A negatively charged aspartate sat in a loop near the start of the target, an SCO0607 family lipoprotein from an unclassified Streptomyces. The starting binder, a nanobody, met it with arginine and tyrosine side chains from its third binding loop, CDR3. All structures and binding outcomes described here came from a model, and none was measured.

Target sequence: MKDAICRGGEYPVMTVGGTGSACVSDGKPPPEGFTRYPDGKVPEHVDDSWDVYWRTHTLDDKGTIIDAPAPR

Starting nanobody: DVQLVESGGGLVQPGGSLRLSCAASGRTSLIIYSGWFRQAPGKEREFVVAIDWDGSTEDAVSLEGRFTISRDNAKNTVYLQINSLRPEDTAVYYCASGLRFGLYLARRERYYDYWGQGTLVTVSS

Predicted complex (target, then binder):
């Protein structure tokens, strides 16, 4: 069984320009430096296809999908 | 590229209290949540308590609220306050940091990306 990324009442957000992620309470906006995943590309469970996709991709500050920076 | 160093372990009497520190250095702005785990002799490492980027906390129910996590962002340091110490709390205590997901998954050690070396707490019997 794969773990859900966020618990009920939360939604996932991603780092702009990086590969970090967080869970945010419904009704609150993403914190500074984070944005919602694009529609149709939202990971739901750890290691699902979109979770894997976003390990190597990110968004720039205009919302364009780009390659993620290499891990340090 | 986050380094974590625990401190504050030692020998304490039953019923006493102790505060452990976890100083973070490096790319600390990437940290989404921090947690404490412990490993008693002969046992598997177990979750103690965690704190999320927004200050929300979650602790292991079996520890009955005796363990409290707090954070000082100016010092990049996370603390573990341990109260009403019992001999069964004897363990090596580890701090850890996660860069992805959130507090829901922070109970599981596999979702932490960086770990300290551990600090020993011994409660005399």
């Amino acid at each position: 069984m794969k773990d859900a990324i966020c618990r009920g009442g939360e939604y996932p957000v991603m780092t702009v320009g990086g590969t970090g992620s967080a869970c945010v309470s419904d009704g609150k906006p993403p914190p500074e430096g984070f944005t919602r995943y694009p529609d149709g590309k939202v990971p739901e469970h750890v290691d699902d296809s979109w979770d894997v996709y976003w390990r190597t991709h990110t968004l720039d500050d205009k919302g364009t999908i780009i390659d993620a920076p290499a891990p340090r | 590229d986050v380094q974590l160093v625990e401190s504050g372990g030692g020998l304490v009497q039953p019923g006493g209290s102790l505060r452990l520190s976890c100083a973070a250095s490096g790319r600390t702005s990437l940290i989404i949540y921090s947690g404490w785990f412990r490993q008693a002799p002969g046992k598997e490492r177990e979750f103690v308590v965690a704190i999320d980027w927004d200050g929300s906390t979650e602790d292991a129910v079996s520890l009955e609220g005796r363990f409290t996590i707090s954070r000082d962002n100016a010092k990049n340091t996370v603390y573990l306050q341990i109260n009403s110490l019992r001999p069964e709390d004897t363990a090596v205590y580890y701090c850890a940091s996660g860069l992805r997901f959130g507090l829901y998954l922070a109970r599981r050690e596999r979702y932490y990306d960086y770990w300290g070396q551990g600090t020993l707490v011994t409660v005399s019997s």

Residues are numbered sequentially along each chain, without an antibody numbering scheme. That aspartate was the target's Asp3. Each design mutated the parent sequence, meaning the best one so far, and was compared with it.

Serine in place of Arg100, in CDR3, was predicted to impair binding. The arginine had formed a salt bridge with the target's Asp51, despite lying near the like charge of target Arg55. Short, neutral serine could not supply that pairing, and the model found no reliable placement for the binder.

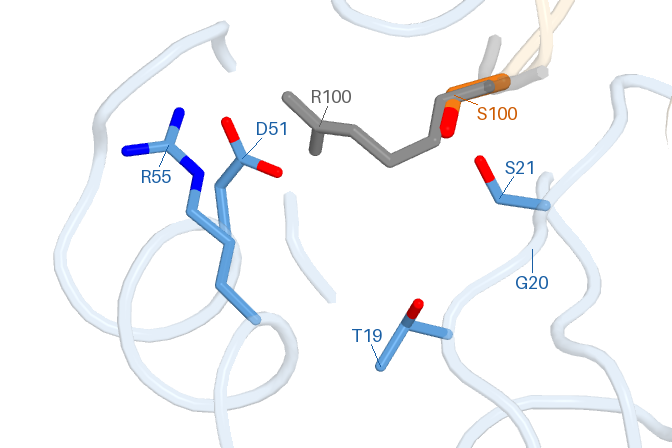
Serine in place of Arg100 near Thr19, Asp51 and Arg55, with the old side chain gray, the new one orange and target residues blue. These views use one predicted model apiece and draw its polar contacts as dashes; the description keeps to bonds found in a majority of the models.

With alanine in place of Leu105, the modelled interaction got much weaker. This CDR3 leucine had rested against the target's Asp3 and Ile5. Trimming it to a methyl group probably removed useful nonpolar contact, though the resulting complex was too uncertain to inspect.

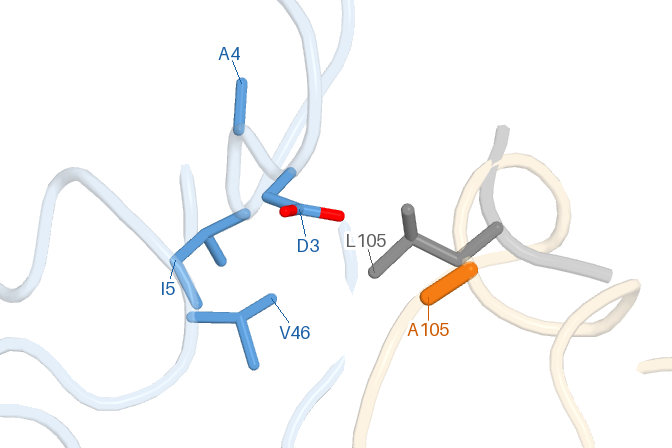
Alanine in place of Leu105, beside target Asp3, Ile5 and Val46.

A design with aspartate in place of Glu58, in CDR2, and leucine in place of Arg108, in CDR3, underperformed in silico. The old residues had made salt bridges with target Arg7 and Asp3, respectively. One mutation shortened a charged side chain and the other removed a charge. With no dependable structure, neither could be singled out.

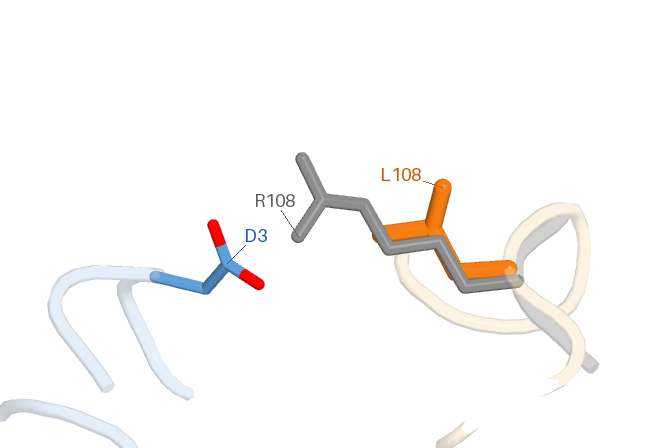
Leucine in place of Arg108, next to target Asp3.

Asparagine in place of Phe101 made the nanobody less likely to bind, by the model. This CDR3 residue had laid its ring against target Ile5, Val46 and Asp51 while its backbone hydrogen-bonded to Ser21. A small polar amide was presumably a poor match for that partly hydrophobic patch, and no clear binding arrangement emerged.

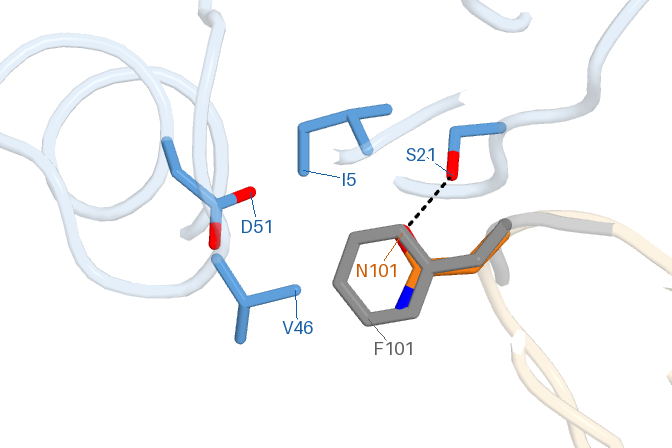
Asparagine in place of Phe101, among target Ile5, Ser21, Val46 and Asp51.

Glycine in place of Leu30, in CDR1, was predicted to improve binding, and this design became the parent sequence. Neither residue kept up any contact with the target, so contacts did not explain the gain. Glycine may have let the loop bend more comfortably.

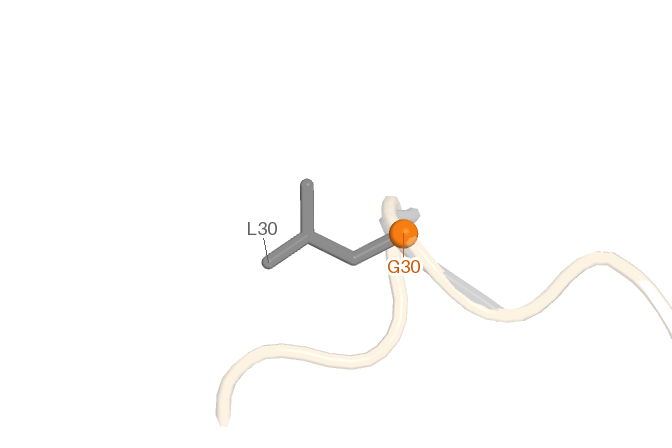
Glycine in place of Leu30, with no target residue near enough to draw.

The modelled interaction got stronger with tyrosine in place of Phe101, and the mutation was carried forward. Tyrosine preserved the ring's packing and the backbone bonds to target Ser21, while adding hydrogen bonds to target Asp51 and Arg55. Its hydroxyl seemed to suit the charged rim of the patch. The binder's Arg100 also gained a hydrogen bond to the backbone of target Thr19.

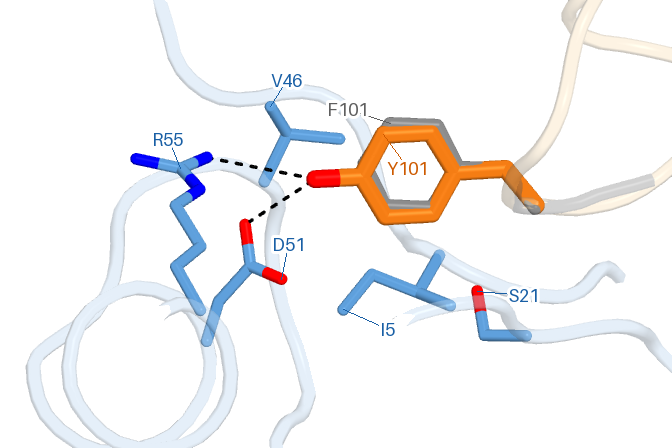
Tyrosine in place of Phe101, with target Ile5, Val46, Asp51 and Arg55.

Tryptophan in place of Leu105 scored far below the parent sequence in the model, which could not settle on a complex. Since alanine had also fared badly, the space by target Asp3 and Ile5 appeared to call for a medium-sized side chain, with the large indole probably crowding it.

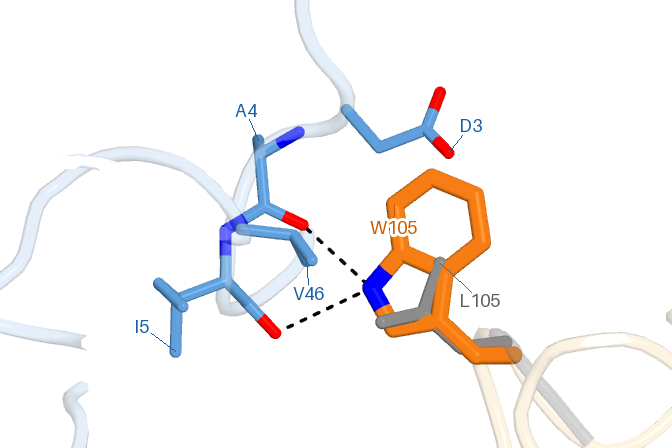
Tryptophan in place of Leu105, beside target Asp3, Ala4 and Ile5.

Methionine in place of Trp53, in CDR2, outperformed the parent sequence in silico and was kept. Tryptophan had leaned on target Pro31, whereas methionine only grazed Ala22. Meanwhile, the binder's Tyr101 gained a backbone hydrogen bond with target Cys23. A slimmer, flexible side chain may have let CDR3 settle against that strand.

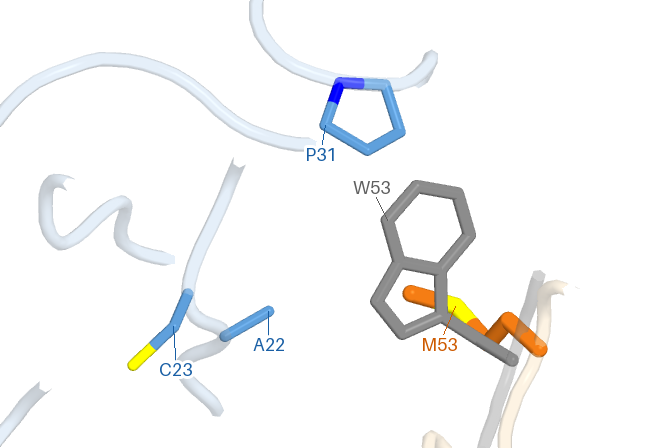
Methionine in place of Trp53, near target Ala22, Cys23 and Pro31.

Combining arginine in place of Ile32, in CDR1, with threonine in place of Tyr114, in CDR3, was predicted to impair binding severely. Isoleucine had touched target Ala22, but arginine lay against Phe34 instead. Threonine lost the tyrosine's faint contact with target Arg72, and the backbone bond between binder Tyr101 and target Cys23 disappeared. A long, charged residue may have fitted poorly at 32, but either mutation could have been responsible.

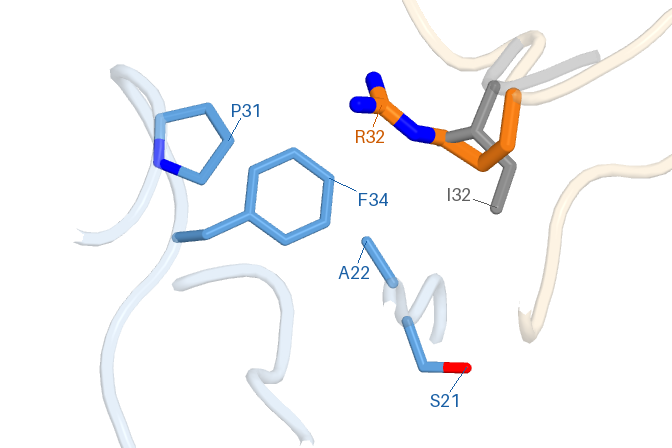
Arginine in place of Ile32, near target Ala22 and Phe34.

Leucine in place of Tyr104, together with lysine in place of Arg108, made binding more likely, by the model, and both CDR3 mutations entered the parent sequence. The tyrosine had by then been touching only target Cys6, while leucine covered Ala4, Cys6 and Arg7. Lysine maintained the salt bridge to target Asp3. Elsewhere, binder Glu58 regained its bridge to Arg7, which had lapsed, while binder Arg110 lost one to target Asp47. Broader packing was a plausible benefit, although the two mutations were not tested separately.

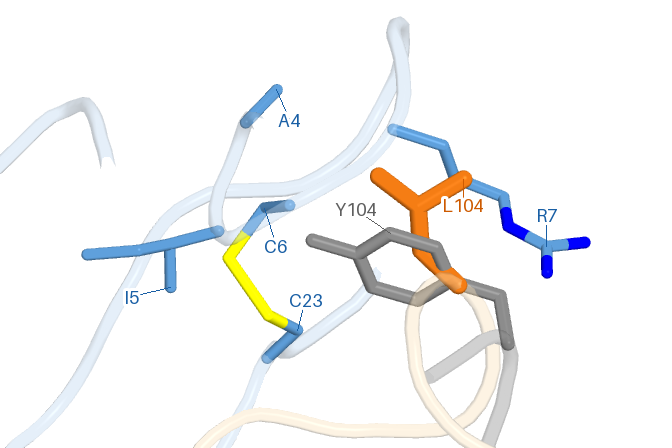
Leucine in place of Tyr104, alongside target Ala4, Cys6 and Arg7.

Isoleucine in place of Leu104 weakened the modelled interaction. It still touched target Cys6 and Arg7 but missed Ala4, and binder Tyr101 lost its backbone bond to target Cys23. These side chains are the same size, so isoleucine's branching nearer the backbone was the likely problem.

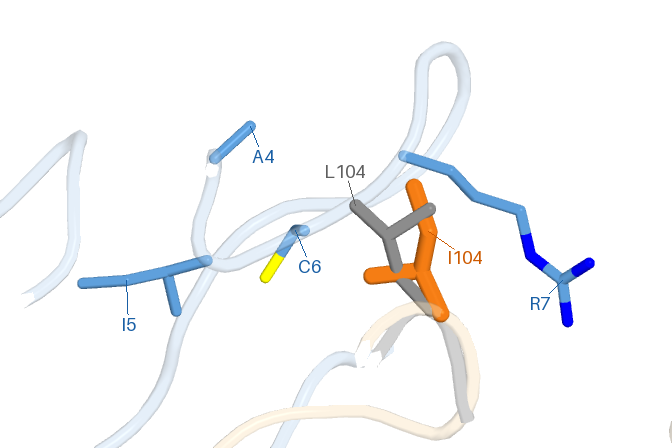
Isoleucine in place of Leu104, by target Ala4, Cys6 and Arg7.

With glutamine in place of Tyr101, the design underperformed badly in silico and yielded no trustworthy complex. Glutamine can form hydrogen bonds, but it lacks the ring that had covered target Ile5 and Val46. Together with the asparagine result, this suggested that polarity here helped only when attached to a broad packing surface.

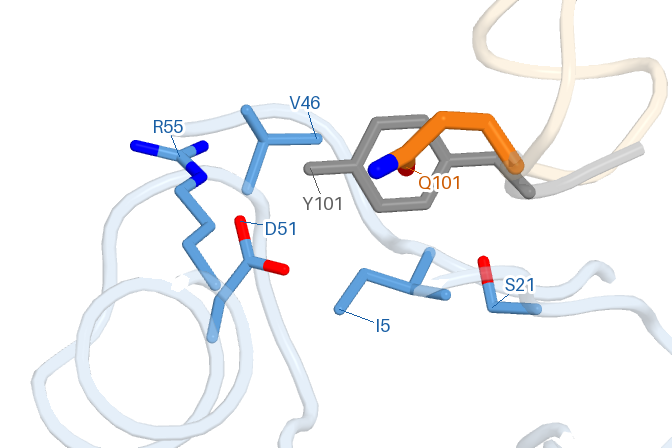
Glutamine in place of Tyr101, among target Ile5, Val46 and Asp51.

Serine in place of Leu104 scored below the parent sequence computationally. Of the leucine's target partners, Ala4, Cys6 and Arg7, only Arg7 remained. The small polar side chain apparently left too much of this loop uncovered.

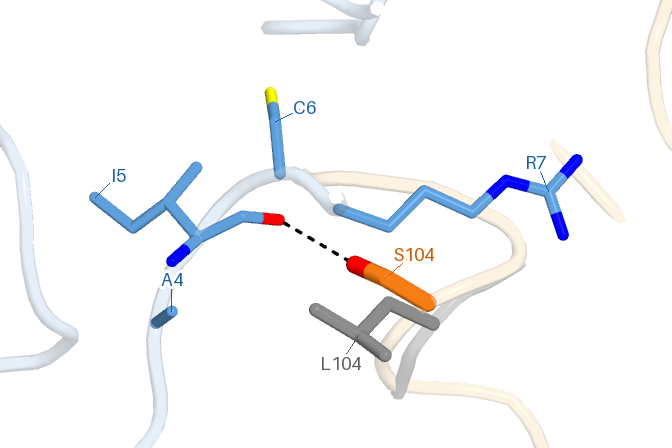
Serine in place of Leu104, near target Ala4, Cys6 and Arg7.

The model judged a design with asparagine in place of Glu58 less likely to bind. The salt bridge with target Arg7 vanished, and the shorter, neutral residue found no lasting partner. Binder Tyr101 picked up a hydrogen bond to target Arg55 again, which seemingly did not compensate.

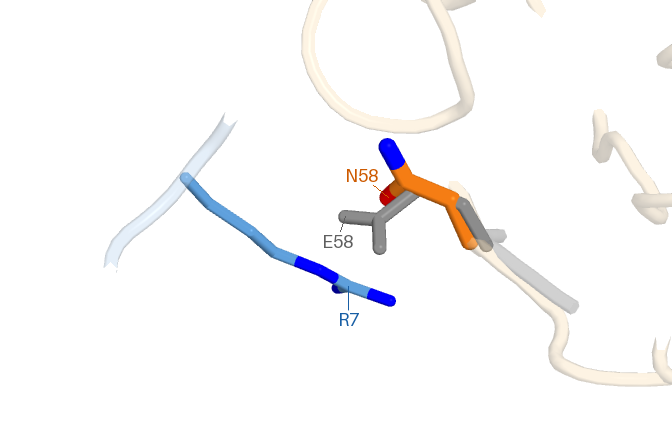
Asparagine in place of Glu58, facing target Arg7.

Glutamate in place of Tyr111, in CDR3, was predicted to impair binding sharply. Tyrosine had hydrogen-bonded to target Asp3 and packed against both it and Val46. The model gave no firm structure, but removing the ring and bringing a negative charge toward Asp3 were both plausible costs.

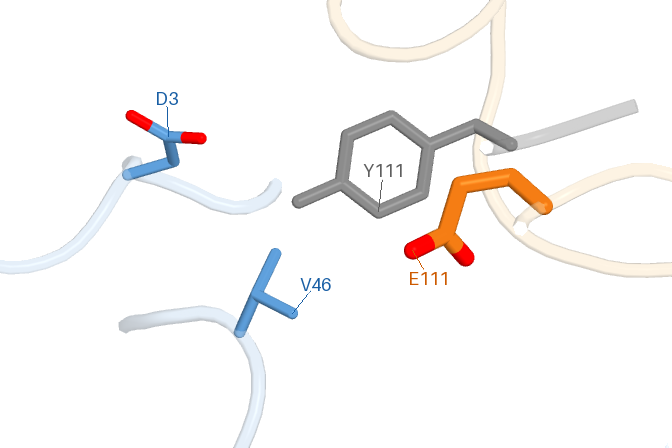
Glutamate in place of Tyr111, near target Asp3 and Val46.

Serine in place of Ile32 strengthened the modelled interaction and joined the parent sequence. It still touched target Ala22, and the larger changes came elsewhere. Binder Asp54 gained a hydrogen bond to target Ser25 and a salt bridge with Lys28, though binder Asp52 now lay near the like charge of target Glu10. The Glu58 and Arg100 salt bridges were lost, as was Tyr101's bond to target Cys23. The smaller residue may have allowed a shift that engaged CDR2 well enough to outweigh those losses.

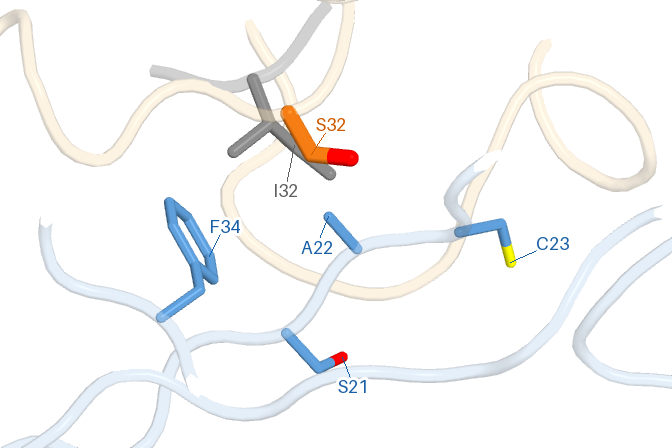
Serine in place of Ile32, beside target Ser21, Ala22 and Cys23.

Leucine in place of Ser32 scored far below the parent sequence in silico. It too touched target Ala22, and binder Arg100 recovered its bridge to target Asp51. However, binder Met53 lost the packing it had by then established against target Pro31 and Phe34. Extra bulk at 32 may have held CDR2 away from that surface.

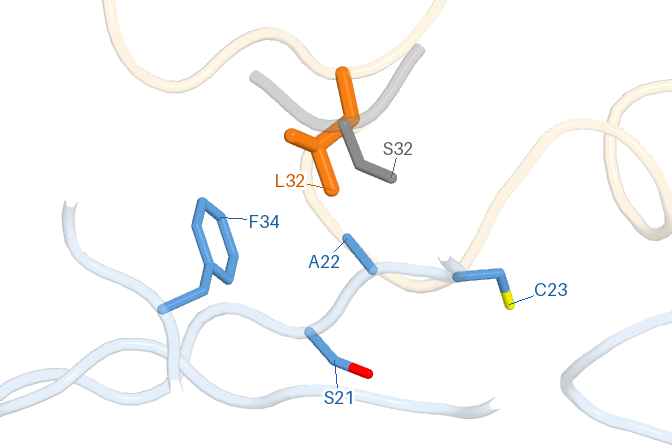
Leucine in place of Ser32, near target Ala22 and Phe34.

The best design overall carried Gly30, Ser32, Met53, Tyr101, Leu104 and Lys108. It far outperformed the starting nanobody in silico, and the model was confident of its interface.

Final nanobody: DVQLVESGGGLVQPGGSLRLSCAASGRTSGISYSGWFRQAPGKEREFVVAIDMDGSTEDAVSLEGRFTISRDNAKNTVYLQINSLRPEDTAVYYCASGLRYGLLLARKERYYDYWGQGTLVTVSS

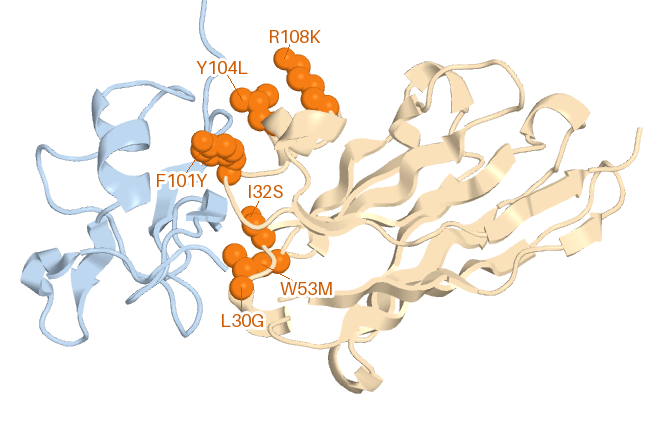
The final complex, with the target pale blue, the binder pale orange and side chains that differ from the start shown as orange spheres.

The predictions favored an interface carried by CDR3. Binder position 101 wanted an aromatic ring over target Ile5 and Val46, preferably tyrosine for its hydrogen bond to Asp51, with its backbone paired to Ser21. Leucine suited both 104 and 105, along the target loop from Asp3 to Arg7. Asp3 itself was met by the binder's Tyr111 and by positive charges at 108 and 110. Arginine at 100 and glutamate at 58 were preferred to the replacements tried, although their salt bridges did not persist in the best design.

In the other loops, the model favored less bulk: glycine at 30, serine at 32 and methionine at 53, with binder Asp54 reaching target Ser25 and Lys28. The choices it disfavored were polar amides at 101, isoleucine or serine at 104, very small or very large residues at 105, a negative charge at 111 and bulky side chains at 32.